Side-chain replacements in a minibinder against a Spirochaetota ABM domain

A largely helical protein surface that mixes hydrophobic side chains with hydroxyls and charges poses a double problem: a binder must cover the nonpolar parts without leaving polar groups buried and unpartnered. Here that surface belongs to an ABM domain-containing protein from Spirochaetota, and the binder has 81 residues. All structures and binding outcomes are computed, not measured.

Target sequence: MYVIIVDIIVKDGFEDRYRDAVMIHARTCLSLEESCLRFDVLQAPGDARRFTLCEAYPDEATFMNVHRKTAHFERYLETTTAWVQSKDARTFTRLYPED

Starting binder: NTKELFAGLSSEEKKELREILEVIADELVEELMKLFARIPELEREGLKSGEQREEHREAKERVEELDAIYSAVPIMIYDLS

Computed backbone of the complex, before any changes:
């Protein structure tokens, strides 16, 4: 299983807008993509600008060639990119629990 | 560019339009939340009948449509600032 963790810091004043947009995006991914196996949206206690996304897909090819190619992913990026101060993505093979 | 479309509006007209767009956004979210609940419910039931399979397909199509509309609203609200 392919896991991606995305750490996001939004610009001052965009916390609520980003929260609302990413919450809809997460649920849209889970509803429209059979291969989106997990989409957690986390916000740091004590820092409303800090979000962490935890996503899971069957493999890297599915993430790259299906998820990143969806119209809803492109719309999410188009809407939110201007609100983001910094973004860091790390990728993992999940060793446990097993598939 | 919606910023150019809004350039001729007064401050009061921009405020009124922003309020309308916020109401539209709330209504879109409300409908999306119903679909987000219904889609996994249908899947857990196993999509056993033609009626359930059609409802599931229609619900997914509706999410796609509403996501497209919803995604544009925050951009328009920002452009009214």
């Amino acid at each position: 299983m392919y896991v991606i963790i995305v750490d996001i810091i939004v610009k001052d004043g965009f916390e609520d807008r980003y929260r609302d947009a990413v919450m809809i995006h997460a649920r849209t991914c889970l509803s429209l993509e059979e291969s989106c196996l997990r989409f957690d949206v986390l916000q740091a206690p004590g820092d409303a600008r800090r979000f962490t996304l935890c996503e899971a897909y069957p493999d890297e090819a599915t993430f790259m060639n299906v998820h990143r190619k969806t119209a809803h992913f492109e719309r999410y990026l188009e809407t939110t990119t201007a609100w983001v101060q910094s973004k860091d993505a790390r990728t993992f093979t999940r060793l446990y629990p097993e598939d | 560019n919606t910023k150019e479309l809004f350039a001729g509006l007064s401050s009061e007209e921009k405020k009124e339009l922003r309020e309308i767009l916020e109401v539209i956004a709330d209504e879109l979210v409300e409908e999306l939340m119903k679909l987000f609940a219904r889609i996994p419910e249908l899947e857990r039931e196993g999509l056993k009948s033609g009626e359930q399979r059609e409802e599931h397909r229609e619900a997914k199509e509706r999410v796609e449509e509403l996501d497209a509309i919803y995604s544009a609203v925050p951009i328009m609200i920002y452009d009214l600032s």

The binder's second helix lies against target Ile24, Arg27, Thr28 and Ser31, and its third runs from target Leu32 past Arg75 to Trp83 and Phe14. Each variant is compared with the parent, the best design up to that point.

Asp67→Ile, in the third helix, is predicted to bind more weakly. The aspartate hydrogen-bonds to target Thr28 and forms a salt bridge with target Arg75. Isoleucine touches target Thr28 and His72 but can make neither bond, and binder Glu64 also loses its salt bridge. A hydrocarbon probably suits these polar neighbors poorly.

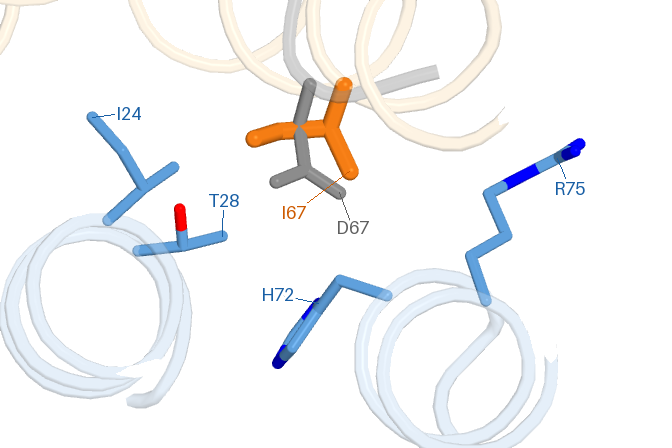
Asp67→Ile near target Thr28, His72 and Arg75, with the old side chain gray, the new one orange and target residues blue. These views use one predicted model apiece and draw its polar contacts as dashes; the text follows the consensus of the predictions, so the two can differ.

Phe36→Asn, in the second helix, is expected to hurt greatly. The ring spans target Ile24, Arg27, Thr28 and Ser31. Asn36 hydrogen-bonds to Arg27 and Ser31 but leaves Ile24 and Thr28, and binder Asp67 loses Thr28 too. The new bonds apparently cannot repay the lost nonpolar cover.

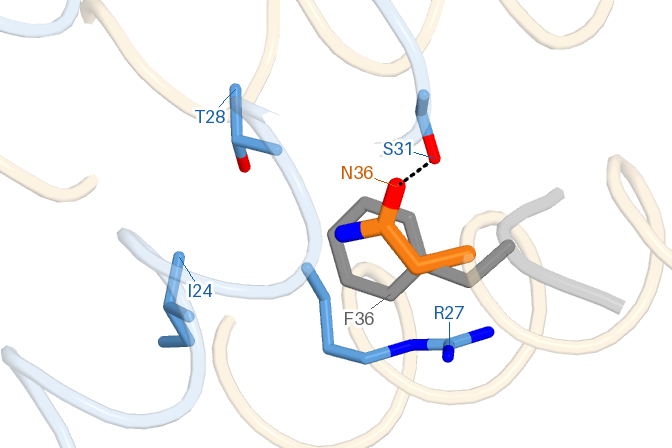
Phe36→Asn beside target Ile24, Arg27, Thr28 and Ser31.

With Phe36→Leu, Ile39→Thr and Val63→Ile together, predicted binding is much weaker. The binder adopts a different pose, with Leu36 against target Asp20 and Ala21. Position 39 gives up its slight contact with target Ser31, and position 63 leaves target Leu32. No single replacement can be blamed for the shift.

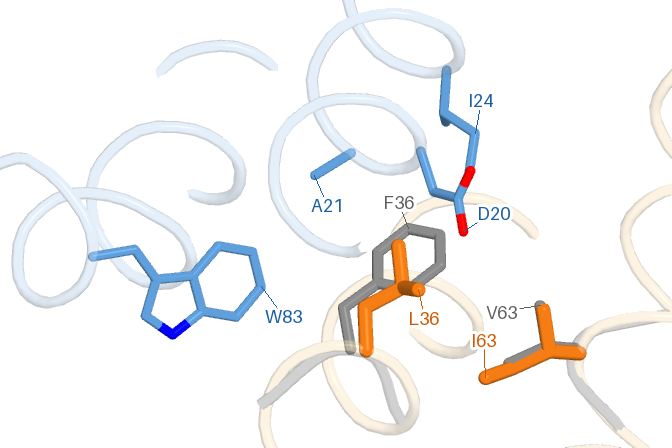
Phe36→Leu and Val63→Ile, with the old binder laid onto the new pose and target Asp20, Ala21, Ile24 and Trp83 drawn.

The combination of Phe36→Leu, Glu64→Leu and Tyr70→Phe is expected to hurt. Leu36 keeps target Ile24 and Arg27 but falls short of Thr28 and Ser31. Leu64 stays against target Leu32 without the salt bridge to Arg75, while Phe70 adds target Ala21 to its contact with Ile24. Binder Asp67 also leaves target Thr28, so poorer cover of that threonine may contribute.

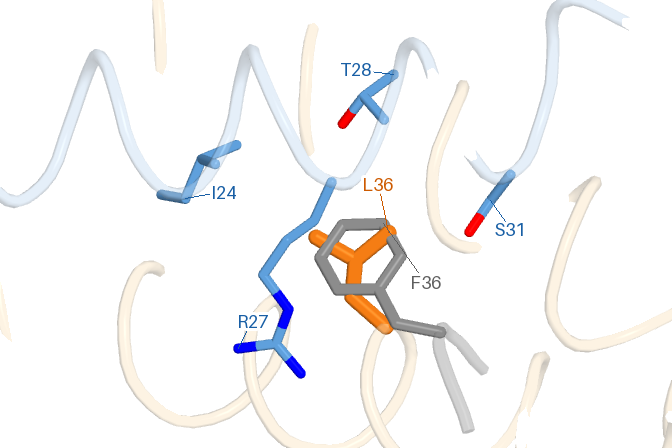
Phe36→Leu near target Ile24, Arg27, Thr28 and Ser31.

Val63→Ile alone leaves predicted binding about the same. Both branched side chains rest on target Leu32, and the extra carbon finds no new partner. The parent keeps valine.

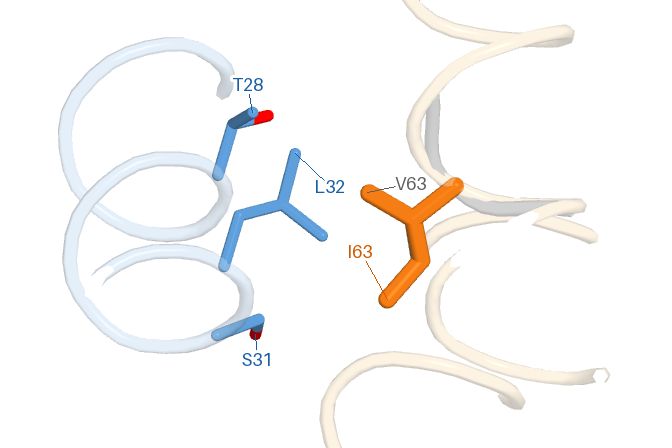
Val63→Ile near target Thr28, Ser31 and Leu32.

The Glu43→Arg variant is predicted to bind more tightly and becomes the parent. Glutamate at this second-helix position has no lasting contact, whereas arginine hydrogen-bonds to the backbone of target Leu30 and Ser31. Its long reach and guanidinium donors plausibly suit carbonyls near the end of a helix. Binder Ile39 also settles against target Ser31, and Val63 against target Thr28.

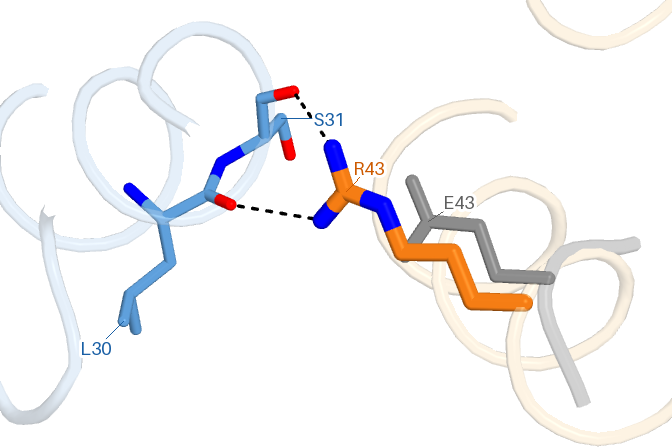
Glu43→Arg beside target Leu30 and Ser31.

Met33→Asn makes little difference to predicted binding and is not retained here. Methionine only grazes target Ile24 and Arg27; asparagine hydrogen-bonds to Arg27, a gain perhaps offset by the water it must displace.

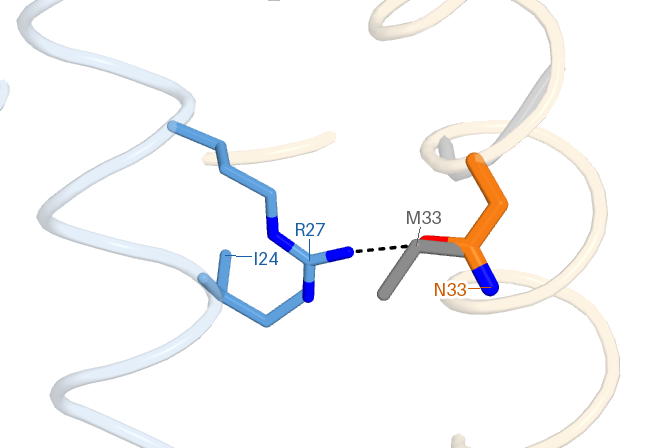
Met33→Asn near target Ile24 and Arg27.

For Val23→Glu, the prediction is essentially unchanged. Neither side chain at this second-helix position engages the target, and valine stays.

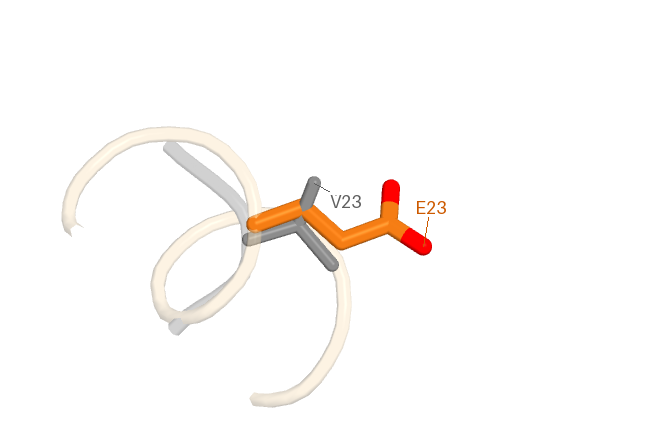
Val23→Glu, with no target residue close enough to draw.

Together, Arg43→Lys, Glu64→Phe and Ala68→Arg are predicted to weaken binding. Lys43 exchanges the backbone hydrogen bonds for a salt bridge with target Glu34. Phe64 touches target Leu32 and Ala71 but cannot pair with target Arg75, and Arg68 brings a like charge against that arginine. Any of these could contribute.

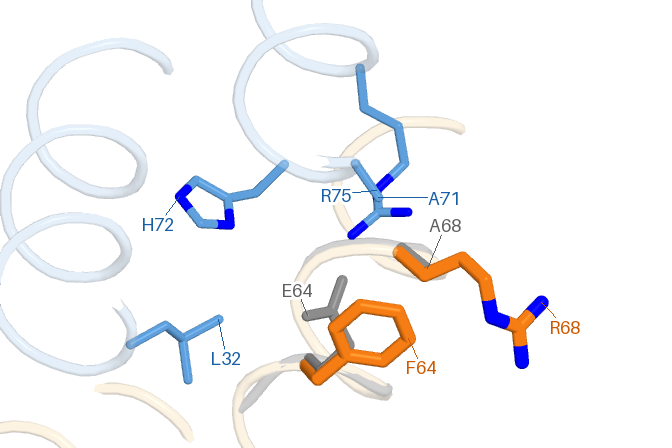
Glu64→Phe and Ala68→Arg near target Leu32, Ala71, His72 and Arg75.

Ser81→Gln, at the binder's C-terminus, has no appreciable predicted effect. Serine has no persistent partner in this parent, and glutamine merely brushes target Arg17. Serine is kept.

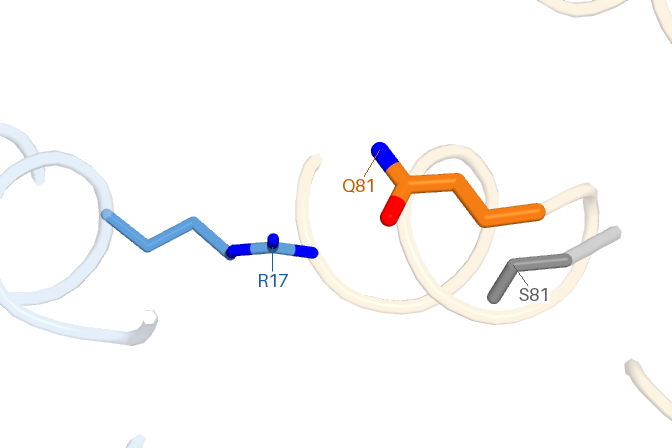
Ser81→Gln near target Arg17.

A variant with Leu32→Ile, Phe36→Tyr and Ile39→His is predicted to bind far more weakly. The parent's side chains form a nonpolar strip from target Ile24 to Ser31, and the replacements alter its shape and polarity. The variant cannot be placed reliably on the target, so its contacts offer no explanation.

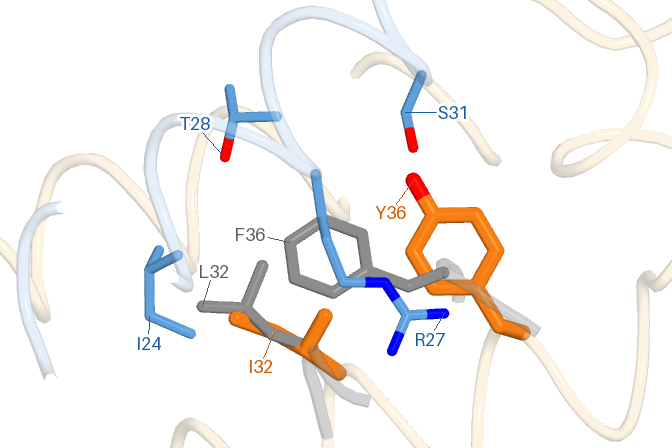
Phe36→Tyr and Leu32→Ile laid onto the parent's pose, near target Ile24, Arg27, Thr28 and Ser31.

Combining binder Leu32→Gln, Glu64→Lys and Ile75→Trp is expected to hurt severely. Gln32 largely withdraws from target Ile24, Lys64 keeps target Leu32 but loses the salt bridge to Arg75, and Trp75 meets target Thr79 as isoleucine did. Binder Val63 and Asp67 both leave target Thr28. Thinner cover over Ile24 and Thr28 is a plausible cause.

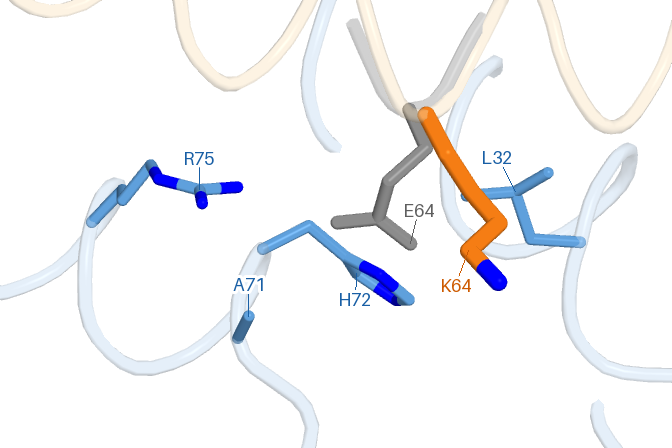
Glu64→Lys near target Leu32, Ala71, His72 and Arg75.

Predicted binding falls sharply with Arg43→Trp, Lys60→Asn and Ala68→Gly. These remove the arginine's backbone bonds, the lysine's contact with target Leu32 and salt bridge to Glu34, and the alanine's contact with target Arg75. Glycine may also loosen the helix, but no dependable pose emerges to show what replaces these contacts.

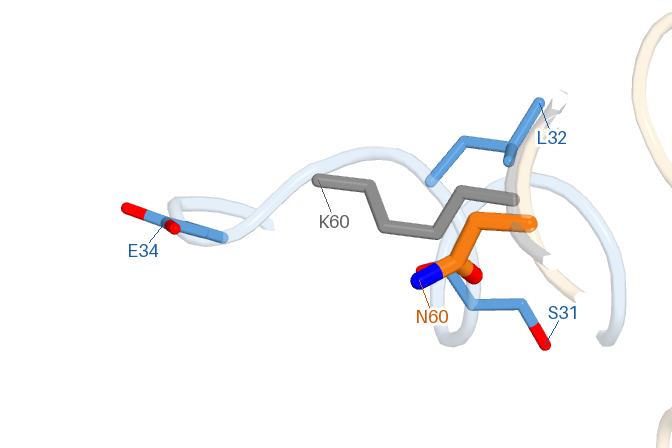
Lys60→Asn near target Ser31, Leu32 and Glu34.

Phe36→Glu, Asp67→Glu and Ser71→Val together are predicted to bind much more weakly. Glu36 hydrogen-bonds to target Thr28 but abandons Ile24. Glu67 keeps the salt bridge to target Arg75 without the hydrogen bond to Thr28, and Val71 touches target Thr79 without the former backbone hydrogen bond. Partly burying a charge in place of the ring is probably costly, though this is not tested alone.

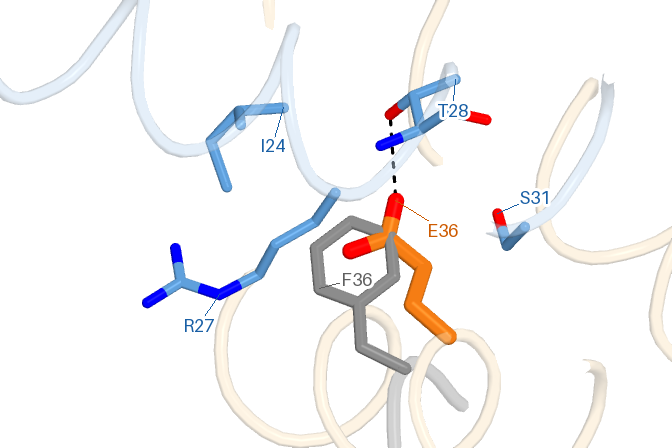
Phe36→Glu among target Ile24, Arg27, Thr28 and Ser31.

The set Glu64→Lys, Asp67→Asn and Tyr78→Glu is expected neither to help nor to hurt, and the parent stands. Both salt bridges to target Arg75 disappear, although Asn67 preserves the hydrogen bond to target Thr28. Glu78 trades the tyrosine's contact with target Phe14 for a salt bridge to Arg17 and a hydrogen bond to Trp83. Either the Arg75 bridges are dispensable or these gains compensate.

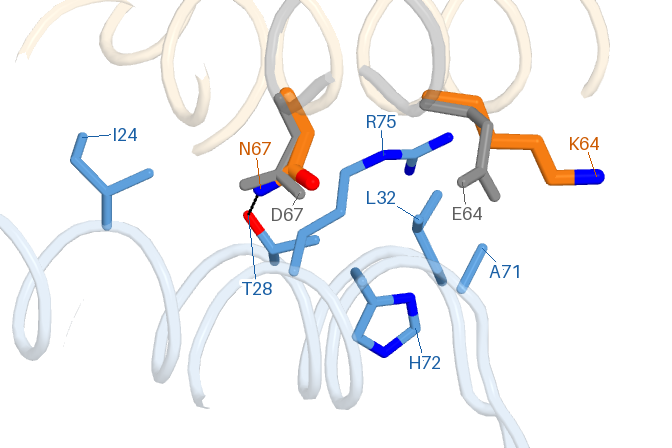
Asp67→Asn and Glu64→Lys near target Thr28, Leu32 and Arg75.

When Tyr78→Glu accompanies Ile39→Gln and Ile75→Asn, predicted binding is far weaker. Glu78 again pairs with target Arg17, now without the Trp83 bond, and Asn75 scarcely reaches target Thr79. Gln39 hydrogen-bonds to target Ser31, while binder Arg43 loses its bond to that residue's backbone and Phe36 leaves target Ile24. The disturbed second-helix contacts may explain the loss.

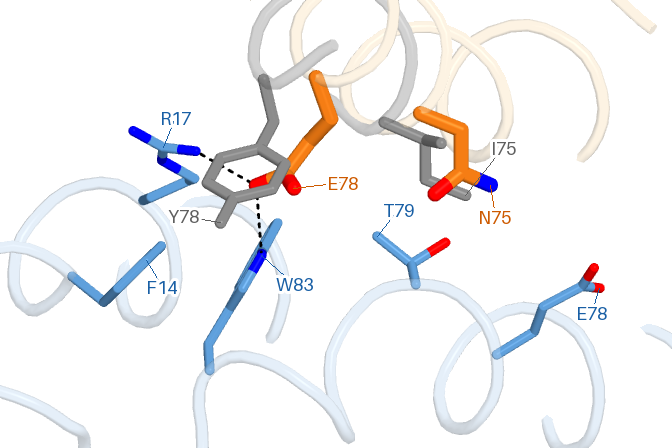
Tyr78→Glu and Ile75→Asn near target Phe14, Arg17, Thr79 and Trp83.

Met33→Asn, Pro74→Ala and Ile75→Gln together are expected to help, and all three pass into the parent. Asn33 again bonds to target Arg27. Ala74 and Gln75 touch the region around target Thr79 more lightly than their predecessors, while binder Tyr78 gains target Ala82 and Trp83. Removing proline may regularize the third helix and let the tyrosine settle, but no variant isolates this. The gain comes despite lost hydrogen bonds from binder Asp67 to target Thr28 and from Ser71 to target Thr79.

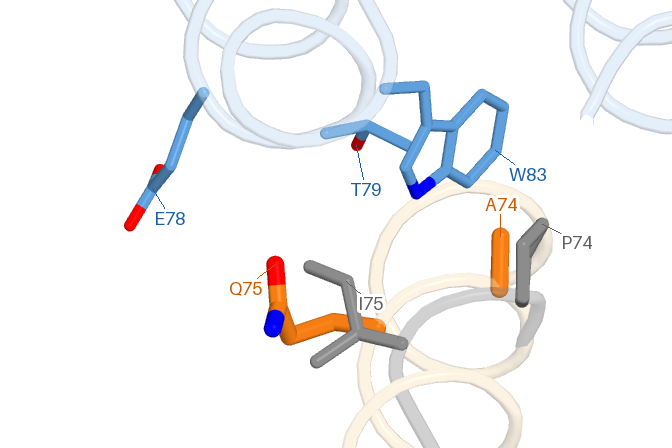
Pro74→Ala and Ile75→Gln near target Glu78, Thr79 and Trp83.

Lys60→Ile, Asp67→Tyr and Gln75→Leu are jointly predicted to weaken binding greatly. Ile60 retains target Leu32, and Leu75 remains as peripheral as glutamine. Tyr67 loses the salt bridge and spreads across target Ile24, His25, Thr28, His72 and Arg75. Its bulk may push the partners apart, since binder Arg43 loses target Leu30 and Val63 loses target Thr28.

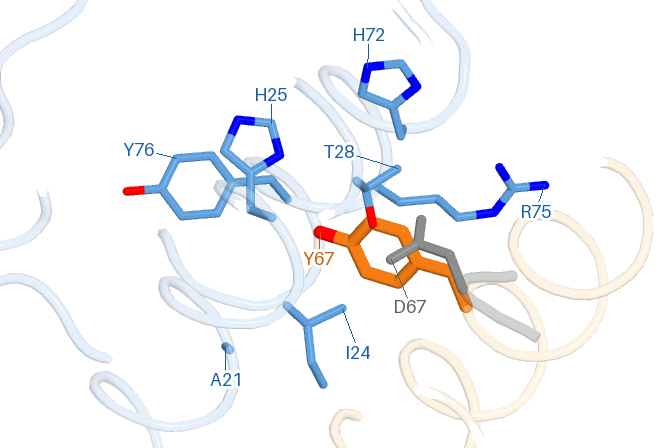
Asp67→Tyr among target Ile24, His25, Thr28, His72 and Arg75.

The best design carries Met33→Asn, Glu43→Arg, Pro74→Ala and Ile75→Gln. It has a confidently modelled interface and is predicted to bind far more tightly than the starting binder.

Final binder: NTKELFAGLSSEEKKELREILEVIADELVEELNKLFARIPELRREGLKSGEQREEHREAKERVEELDAIYSAVAQMIYDLS

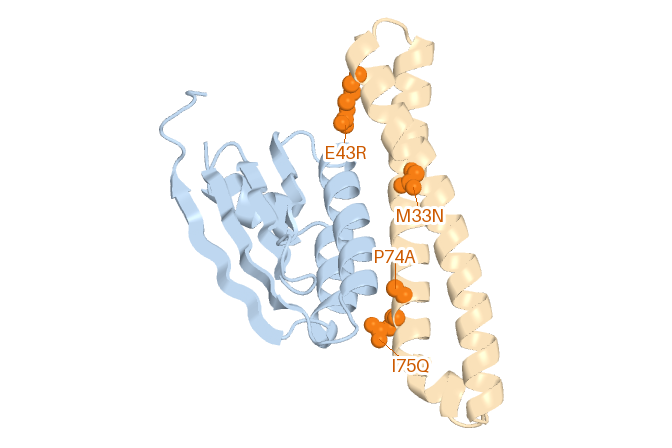
The final complex, with the target pale blue, the binder pale orange and side chains that differ from the start as orange spheres.

The predictions favor nonpolar cover from target Ile24 to Ser31, centered on binder Phe36 and flanked by Leu32 and Ile39, with valine or isoleucine at binder position 63 against target Leu32. They favor arginine at position 43 to reach the backbone of target Leu30 and Ser31, and a compact polar residue at position 67, aspartate or possibly asparagine, beside target Thr28 and Arg75. Binder Ala74 and Gln75, favored as a set with Asn33, accompany a Tyr78 that lies against target Phe14, Ala82 and Trp83. The predictions argue against giving up Phe36, placing a hydrophobic or bulky side chain at position 67, or buying new hydrogen bonds at the expense of the central nonpolar contacts.